# Mutating a nanobody against UPF0102 protein C812_01956

Target, UPF0102 protein C812_01956 from Paenibacillaceae: MSNLGINGQRGDRRKERGRKAEQAACEHLISQGYTILERNWRCRSGELDIIASKRDLLVIVEVRSRSQQAAAFGTPAESVNARKIKQVRDTAAVYLHRRGQSDANLRFDVIAVTFGYGDTIALEHILAAF

Starting nanobody: EVQLVESGGGLVQPGGSLRLSCAASDYISSDDAMGWYRQAPGKGREFVAAILSEGRTSYADSVKGRFTISRDNSKNTVYLQMNSLRAEDTAVYYCAALIFSPLSGAYWGQGTQVTVSS

Computed backbone of the complex, before any changes:
């Protein structure tokens, strides 16, 4: 069995889990009464996974995903390192500036998604995670 | 690129019914999310109802038991059946779609007025 075949298949599964995790996060937010304003918003500072609103609150949501197998090795999907936190905050500031909303009521959340067998998922929404 | 057109709004007496329709200009798969939001005069836009992947539905507490969301994928249309209407349901109702692939994005209609008045 070639290493290219195994590595390619693992890369495809990670991309598919990422797409499914973002969809699950969006559907969760919608079910909680949020409006999805943007997905995968990019600028030079970085990328914001989901930008949502509810009433006068603007929420930047970082989506973290992992397989159940990876979770068993003790890697928490909800953890966001300090470098990523800074990147997300800087990117959010650019987003707000471009919309003329630099004084918006802003919150940063994490949605952690863990995939099991088939399409079984567990989802945790951590409000004000950073 | 995806356009959403709402219809079915109007003036109705308290206790009455209306059915809102939202037609999409392009195919929207059963895996995409569609929903309704409303905005009353002087208030922010609020969630009303959504139909999600696998036909799952969600409703705001204020409309549970009175409103029913449904979709007809052969017509690219989502419906909101509104029963037992109250004065506080008066608002502009907006259709929304969140499309995951291939035309990924969030799309909004222009809104349809619902007025509940004696």
């Amino acid at each position: 069995m070639s290493n290219l075949g195994i590595n390619g298949q693992r890369g495809d599964r990670r991309k598919e889990r990422g797409r499914k995790a973002e969809q699950a996060a969006c559907e969760h937010l919608i079910s909680q009464g949020y409006t999805i304003l943007e997905r995968n918003w990019r600028c030079r500072s970085g990328e914001l996974d989901i930008i949502a609103s509810k009433r006068d609150l603007l929420v930047i949501v970082e989506v973290r995903s992992r397989s159940q197998q990876a979770a068993a090795f003790g890697t928490p999907a909800e953890s966001v390192n300090a470098r990523k936190i800074k990147q997300v905050r800087d990117t959010a500031a650019v987003y707000l500036h471009r919309r003329g909303q630099s004084d918006a009521n802003l919150r940063f959340d994490v949605i952690a998604v863990t995939f099991g067998y088939g399409d079984t998922i567990a989802l945790e929404h951590i409000l004000a995670a950073f | 690129e995806v356009q959403l057109v709402e219809s079915g709004g109007g003036l109705v007496q308290p206790g009455g019914s209306l059915r809102l329709s939202c037609a999409a200009s392009d195919y929207i798969s059963s895996d995409d999310a569609m929903g309704w939001y409303r905005q009353a005069p002087g208030k922010g836009r609020e969630f009303v109802a959504a139909i999600l992947s696998e036909g799952r539905t969600s409703y705001a507490d204020s409309v549970k038991g009175r409103f029913t969301i449904s979709r007809d994928n052969s017509k690219n249309t989502v419906y909101l059946q509104m029963n037992s209407l109250r004065a506080e349901d008066t608002a502009v109702y907006y259709c929304a779609a969140l499309i995951f692939s291939p035309l990924s994005g969030a799309y909004w209609g222009q809104g349809t007025q619902v007025t509940v008045s004696s």

The site spans a target helix (Gln23 to Ser31), a loop (Gly33, Tyr34) and a strand (Thr35 to Arg39), followed by Asn40. Numbering is sequential along each chain, and every mutation is in the nanobody. All structures and outcomes are computed, not measured.

## Mutant 1

Is p.Asp31Glu with p.Leu98Ile and p.Ala106Val predicted to be beneficial, detrimental or neutral?

Result: Beneficial, and it becomes the running best. In CDR3, Val106 packs against target Ile36 and Arg39, where alanine only grazed Ile36. Ile98 keeps leucine's contacts with target Ile30 and Ile36 but gives up Cys26 and Arg39. In CDR1, Glu31 retains the backbone hydrogen bond to target Gln23. Valine's extra nonpolar bulk may help, though its effect is not isolated.

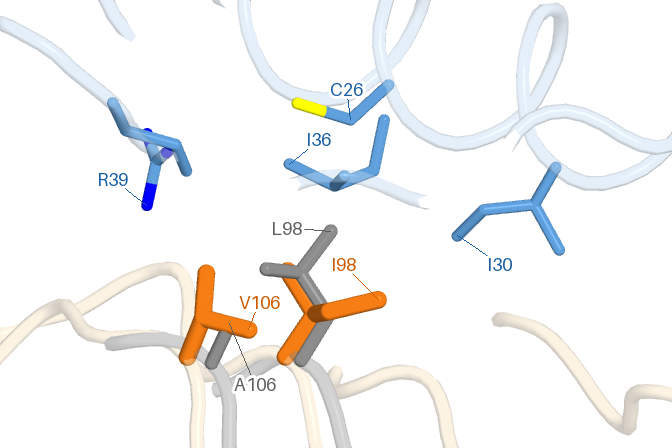
p.Leu98Ile and p.Ala106Val beside target Cys26, Ile30, Ile36 and Arg39, with old side chains gray, new ones orange and target residues blue. The close-ups each come from a single predicted structure, whose polar contacts are dashed; the discussion ignores those that don't recur across predictions.

## Mutant 2

Does p.Glu31Asp with p.Ser58His reduce predicted binding?

Result: Yes, sharply, leaving no reliable pose. Ser58 in CDR2 nestles against target Ser31 and hydrogen-bonds to its backbone, where a histidine ring may not fit. The starting nanobody accommodates Asp31, making histidine the likelier cause.

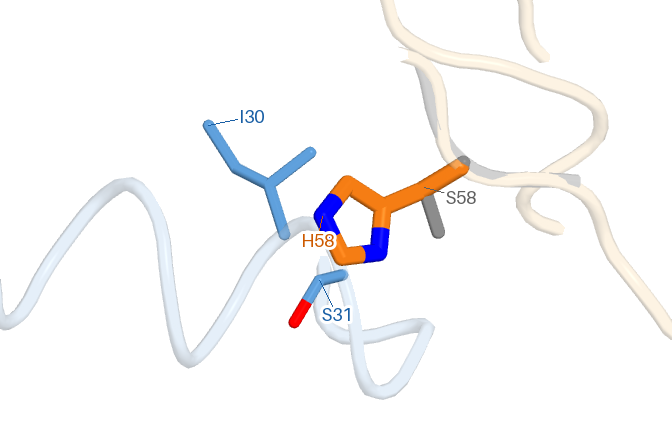
p.Ser58His, overlaid on the earlier pose, near target Ile30 and Ser31.

## Mutant 3

How does p.Ser53Asp with p.Ser101Tyr stack up against the running best on predicted binding?

Result: Far behind it, with placement uncertain. Ser53 in CDR2 hydrogen-bonds to target Glu27 through both backbone and side chain, and aspartate could repel that acid. Tyrosine also adds bulk where Ser101 only brushes target Arg19.

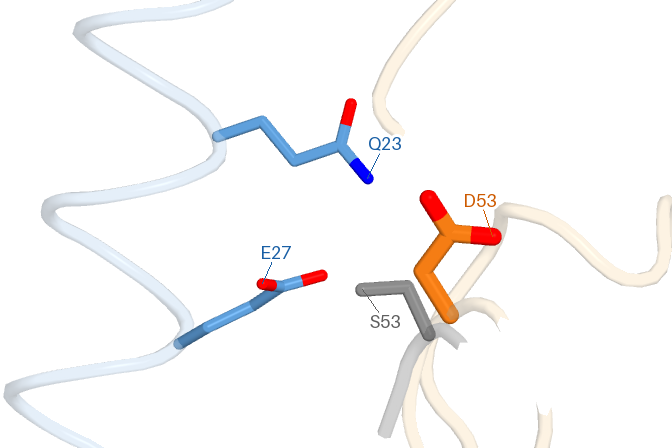
p.Ser53Asp near target Gln23 and Glu27.

## Mutant 4

Is p.Ile98Gly with p.Phe100Gly expected to keep, gain or lose binding?

Result: Likely to lose heavily; no convincing complex emerges. In the running best, Ile98 covers target Ile30 and Ile36, while Phe100 lies against Gln23, Cys26, Glu27 and Arg39. Glycines offer no side chains for this packing and may also loosen CDR3.

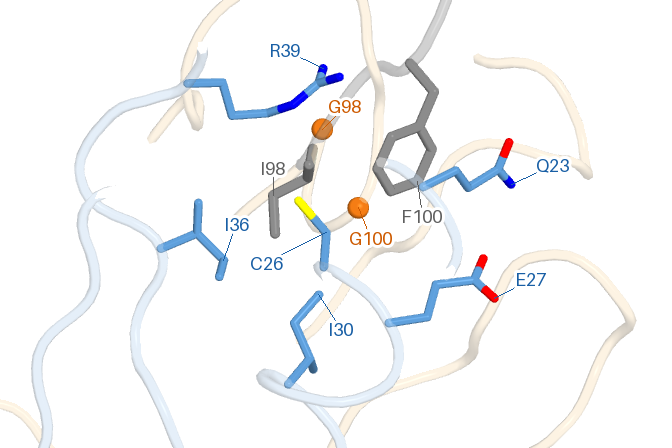
p.Ile98Gly and p.Phe100Gly, overlaid on the earlier pose, near target Cys26, Ile30, Ile36 and Arg39.

## Mutant 5

Does p.Ala33Leu with p.Arg56Ile improve predicted binding?

Result: No, it is a regression. Ile56 in CDR2 loses arginine's salt bridge to target Glu27. Leu33 in CDR1 reaches target Cys26 and Glu27, whereas alanine only skimmed Ile30. Elsewhere, Glu31 gains a salt bridge to target Arg19, and Phe100 packs against the same arginine, but Ser58 stops packing on target Ser31 and Ile98 leaves Ile30. The new contacts apparently fail to repay the losses.

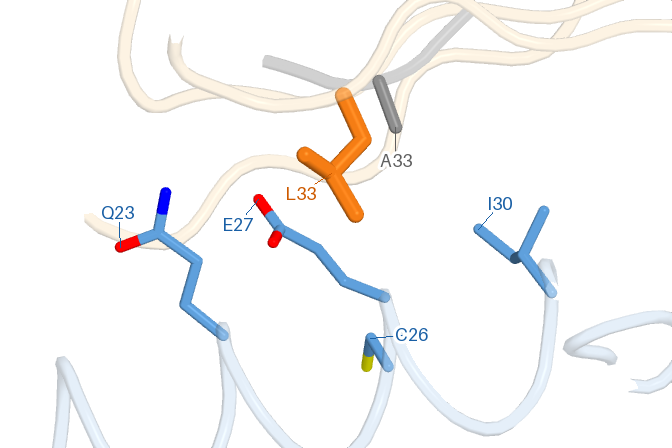
p.Ala33Leu near target Gln23, Cys26, Glu27 and Ile30.

## Mutant 6

Which label fits the predicted effect of p.Phe100Leu with p.Ser101Val: beneficial, detrimental or neutral?

Result: Strongly detrimental, with no trustworthy pose. Leucine stays hydrophobic but may not replace Phe100's broad, flat face against the target helix. Valine, replacing a small polar residue near target Arg19, could also contribute.

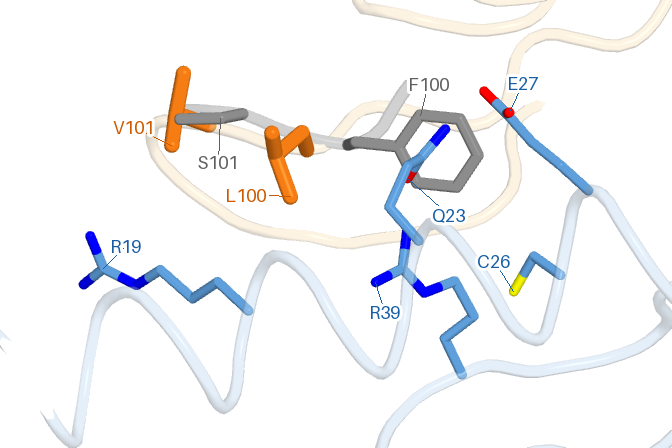
p.Phe100Leu and p.Ser101Val near target Arg19, Gln23, Cys26, Glu27 and Arg39.

## Mutant 7

Is p.Leu52Thr with p.Gly105Arg expected to reduce binding?

Result: Yes, greatly, and the docking becomes uncertain. Leu52 in CDR2 rests on target Glu27 and Ile30, which the shorter, more polar threonine probably covers poorly. Gly105 sits just beside target Arg39, so arginine there risks crowding and repulsion.

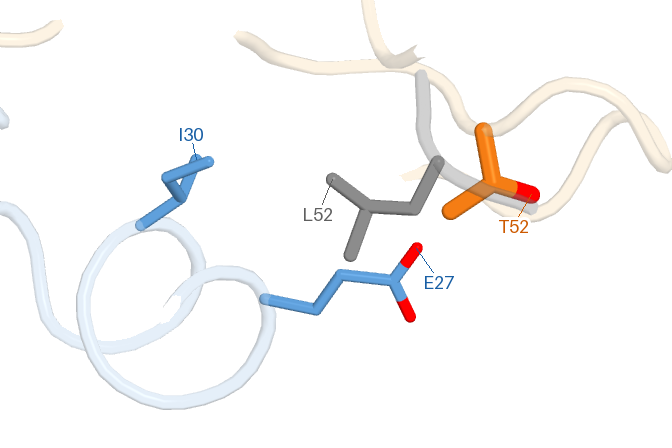
p.Leu52Thr, overlaid on the earlier pose, near target Glu27 and Ile30.

## Mutant 8

Where does p.Ser53Asn with p.Phe100Asp stand against the running best on predicted binding?

Result: Far behind it, lacking a dependable pose. Aspartate trades Phe100's ring for a negative charge near target Glu27. Asparagine can donate hydrogen bonds, but may be too long to reproduce Ser53's bonding to that glutamate.

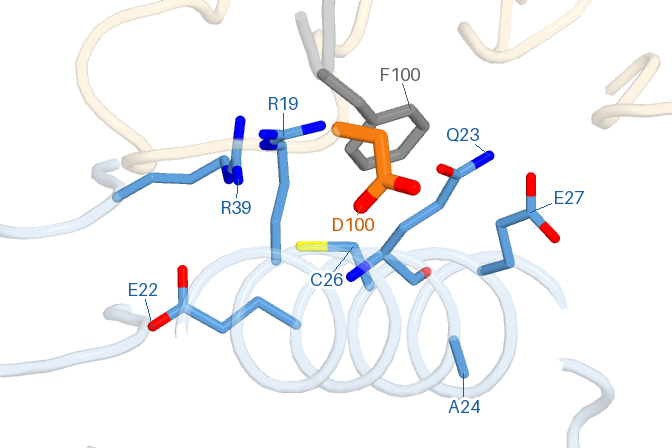
p.Phe100Asp, overlaid on the earlier pose, near target Gln23, Cys26, Glu27 and Arg39.

## Mutant 9

Should p.Glu31Ser with p.Arg56His be expected to keep, gain or lose binding?

Result: Likely to lose a great deal, with the pose unresolved. Histidine, shorter and mostly uncharged, is a poor substitute in Arg56's salt bridge to target Glu27. Serine could in principle keep Glu31's backbone bond to target Gln23. Mutant 5 holds a pose without the bridge, so its loss may not explain everything.

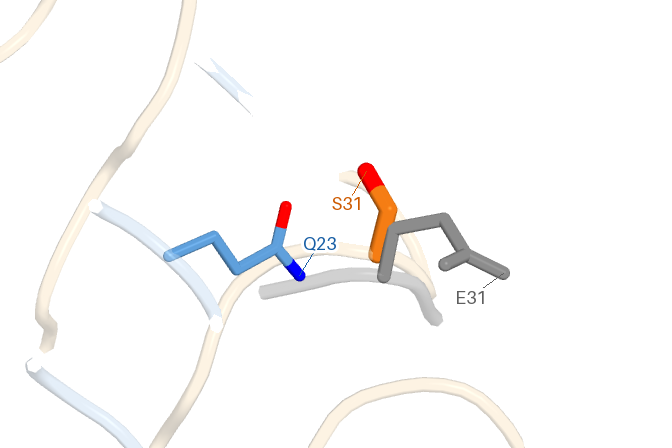
p.Glu31Ser near target Gln23.

## Mutant 10

Does p.Ala33Ser with p.Ala50Ile and p.Val106Leu represent a predicted improvement?

Result: No, a large regression without a credible pose. Ala33 and Ala50 (CDR2) both lightly touch target Ile30; serine adds polarity there and isoleucine adds bulk. Leucine may overfill Val106's place against target Ile36 and Arg39. These effects cannot be separated.

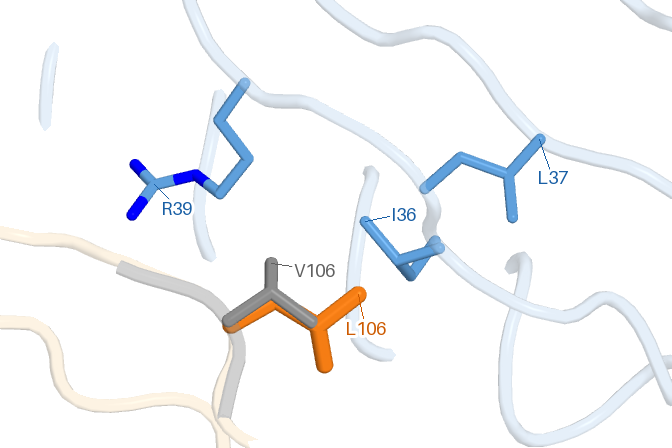
p.Val106Leu, overlaid on the earlier pose, near target Ile36, Leu37 and Arg39.

## Mutant 11

Is the computed effect of p.Arg56Tyr with p.Ile99Tyr beneficial, detrimental or neutral?

Result: Detrimental. Tyr99 preserves isoleucine's backbone hydrogen bond to target Arg39, but Tyr56 makes no lasting target contact. The missing salt bridge to target Glu27 is the likely cost, consistent with the other replacements of Arg56.

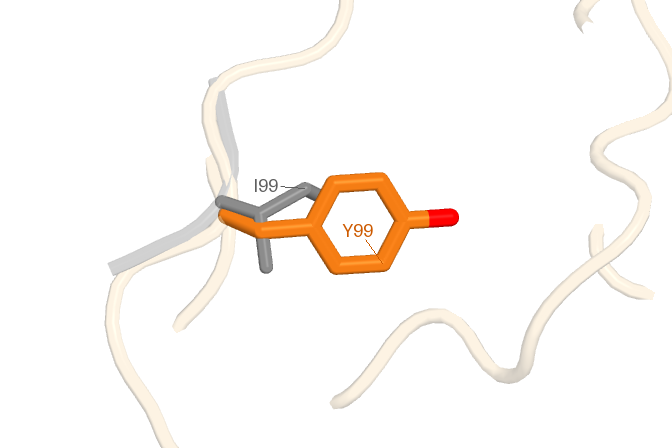
p.Ile99Tyr, with no target residue close enough to draw.

## Mutant 12

Does p.Glu54Gly with p.Leu103Asp reduce predicted binding?

Result: No, it increases it, and this becomes the running best. Neither position 54 in CDR2 nor 103 in CDR3 holds a target contact before or after, so contacts do not explain the gain. Removing an acid from the loop facing target Glu27 might ease repulsion.

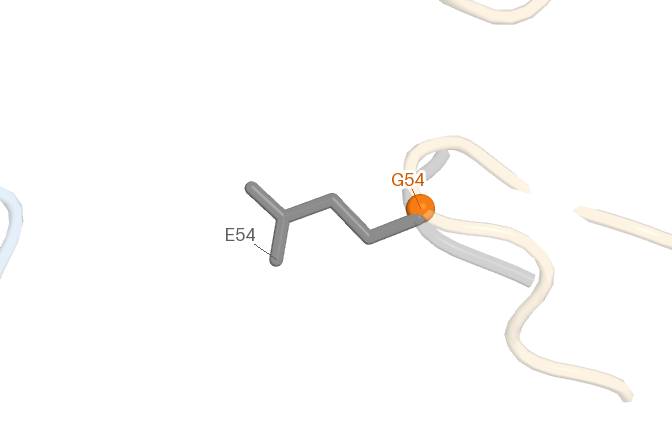
p.Glu54Gly, with no target residue in drawing range.

## Mutant 13

How does p.Ile99Tyr with p.Gly105Ser compare with the running best on predicted binding?

Result: Far behind it, and no clear pose emerges. Ile99 bonds through its backbone to target Arg39, which Gly105 just touches. Tyr99 keeps that bond in mutant 11, so the size of the loss is unexplained; together, the mutations may disturb CDR3's shape.

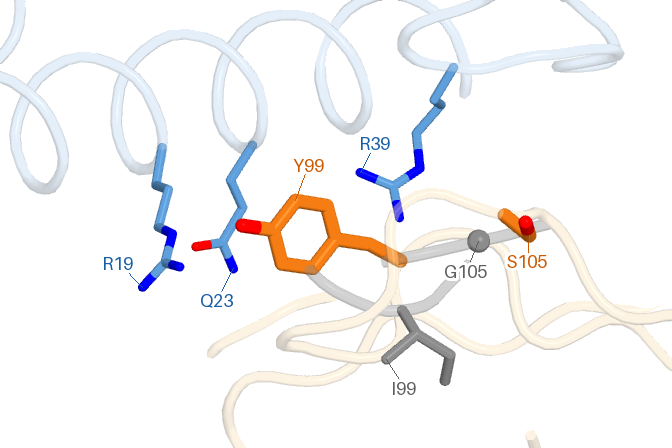
p.Ile99Tyr and p.Gly105Ser near target Arg19, Gln23 and Arg39.

## Mutant 14

Is p.Leu52Asn with p.Ile98Glu and p.Ile99Trp expected to keep, gain or lose binding?

Result: Likely to lose badly, with no reliable placement. Leu52 and Ile98 both cover target Ile30, and Ile98 also meets Ile36. Burying an amide and an acid against this hydrophobic patch is probably costly. Tryptophan adds bulk where Ile99's backbone meets target Arg39.

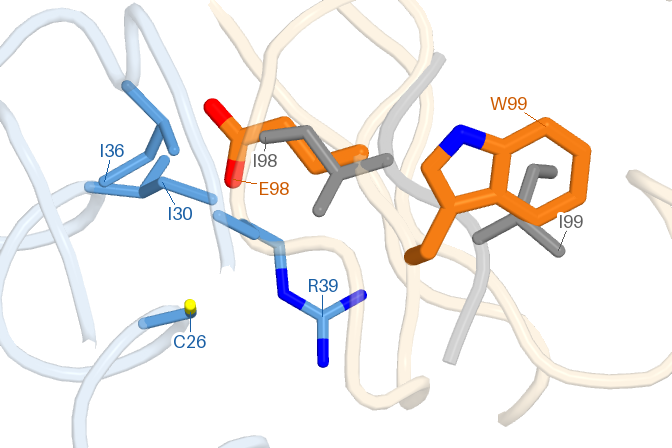
p.Ile98Glu and p.Ile99Trp, overlaid on the earlier pose, near target Cys26, Ile30, Ile36 and Arg39.

## Mutant 15

Does p.Pro102Gly with p.Gly105Ser improve predicted binding?

Result: Yes, an improvement, carried forward as the running best. Position 102 still has no stable target contact and 105 still only grazes target Arg39, but neighbouring contacts shift. Asp103 gains a backbone hydrogen bond to Arg39 as Ile99 loses its own. Ile98 and Ser104 now pack against Arg39, while Phe100 leaves it and Ile98 leaves target Ile30. Replacing rigid proline may let CDR3 settle differently. Ser105, also present in mutant 13, is evidently acceptable in this setting.

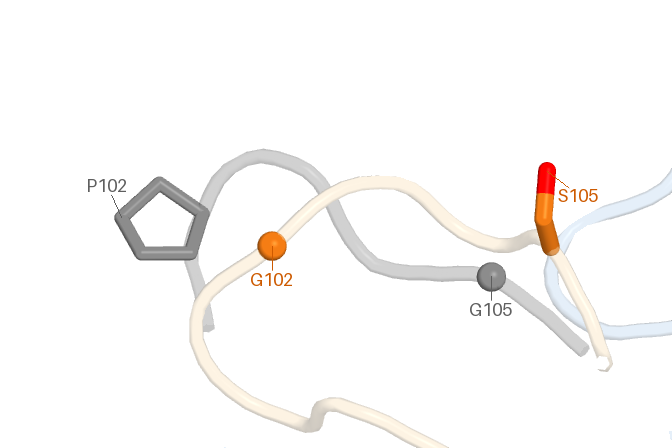
p.Pro102Gly and p.Gly105Ser, with no target residue near enough to show.

## Mutant 16

Is p.Glu31Asp with p.Gly54Ala predicted to be beneficial, detrimental or neutral?

Result: Roughly neutral, so the running best stays. Asp31 keeps the backbone bond to target Gln23, and Ala54, like glycine, makes no lasting target contact. This tolerance of aspartate supports suspecting His58 in mutant 2.

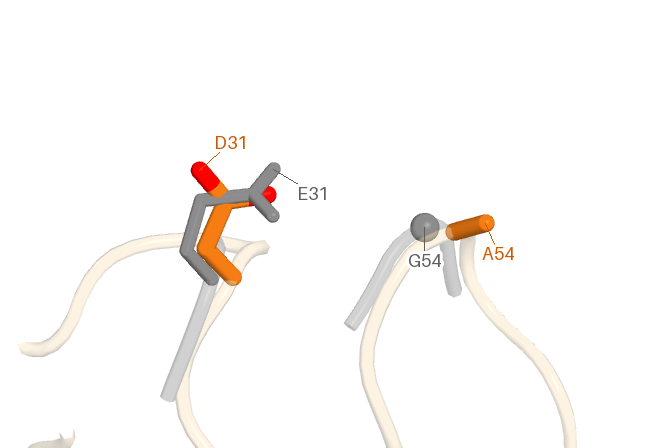
p.Glu31Asp and p.Gly54Ala, with no target residue close enough to draw.

## The overall best

Mutant 15 is the overall best, with a confidently modelled interface and far better predicted binding than the start. It carries p.Asp31Glu, p.Glu54Gly, p.Leu98Ile, p.Pro102Gly, p.Leu103Asp, p.Gly105Ser and p.Ala106Val.

Final nanobody: EVQLVESGGGLVQPGGSLRLSCAASDYISSEDAMGWYRQAPGKGREFVAAILSGGRTSYADSVKGRFTISRDNSKNTVYLQMNSLRAEDTAVYYCAAIIFSGDSSVYWGQGTQVTVSS

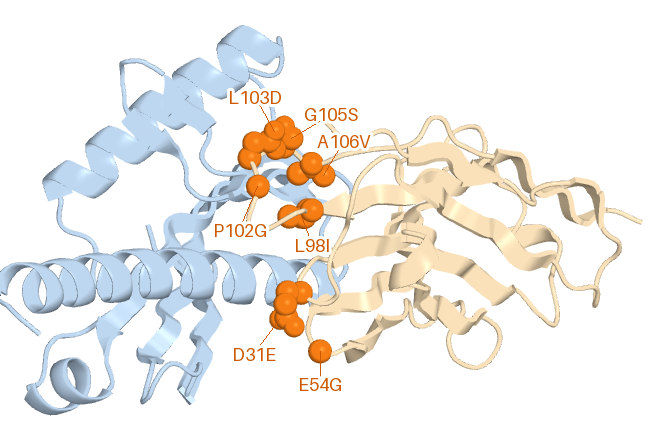
The final complex, with the target pale blue, the nanobody pale orange and side chains that differ from the start as orange spheres.

## What this target wants

Along the target helix, the predictions favor hydrophobic Leu52 against Ile30, aromatic Phe100 against Gln23, Cys26 and Glu27, and both a small hydroxyl (Ser53) and a positive charge (Arg56) facing Glu27. Small Ser58 suits target Ser31, while either acid serves at nanobody position 31, whose backbone meets target Gln23.

Along the target strand, they favor branched, nonpolar Ile98 and Val106 against Ile36 and Arg39. CDR3 also engages target Arg39 through Asp103's backbone and through Ser104, which hydrogen-bonds to target Asn40. Framework Tyr37, Phe47 and Trp108, never varied, cover target Gly33 to Thr35.

The predictions argue against replacing Arg56 or Phe100, putting polar residues at 52 or 98, and enlarging Ser53 or Ser58. They leave room for change at positions such as 54, 102 and 103, whose side chains have no direct hold on the target. Because mutations always come in groups, each single-position preference remains an inference.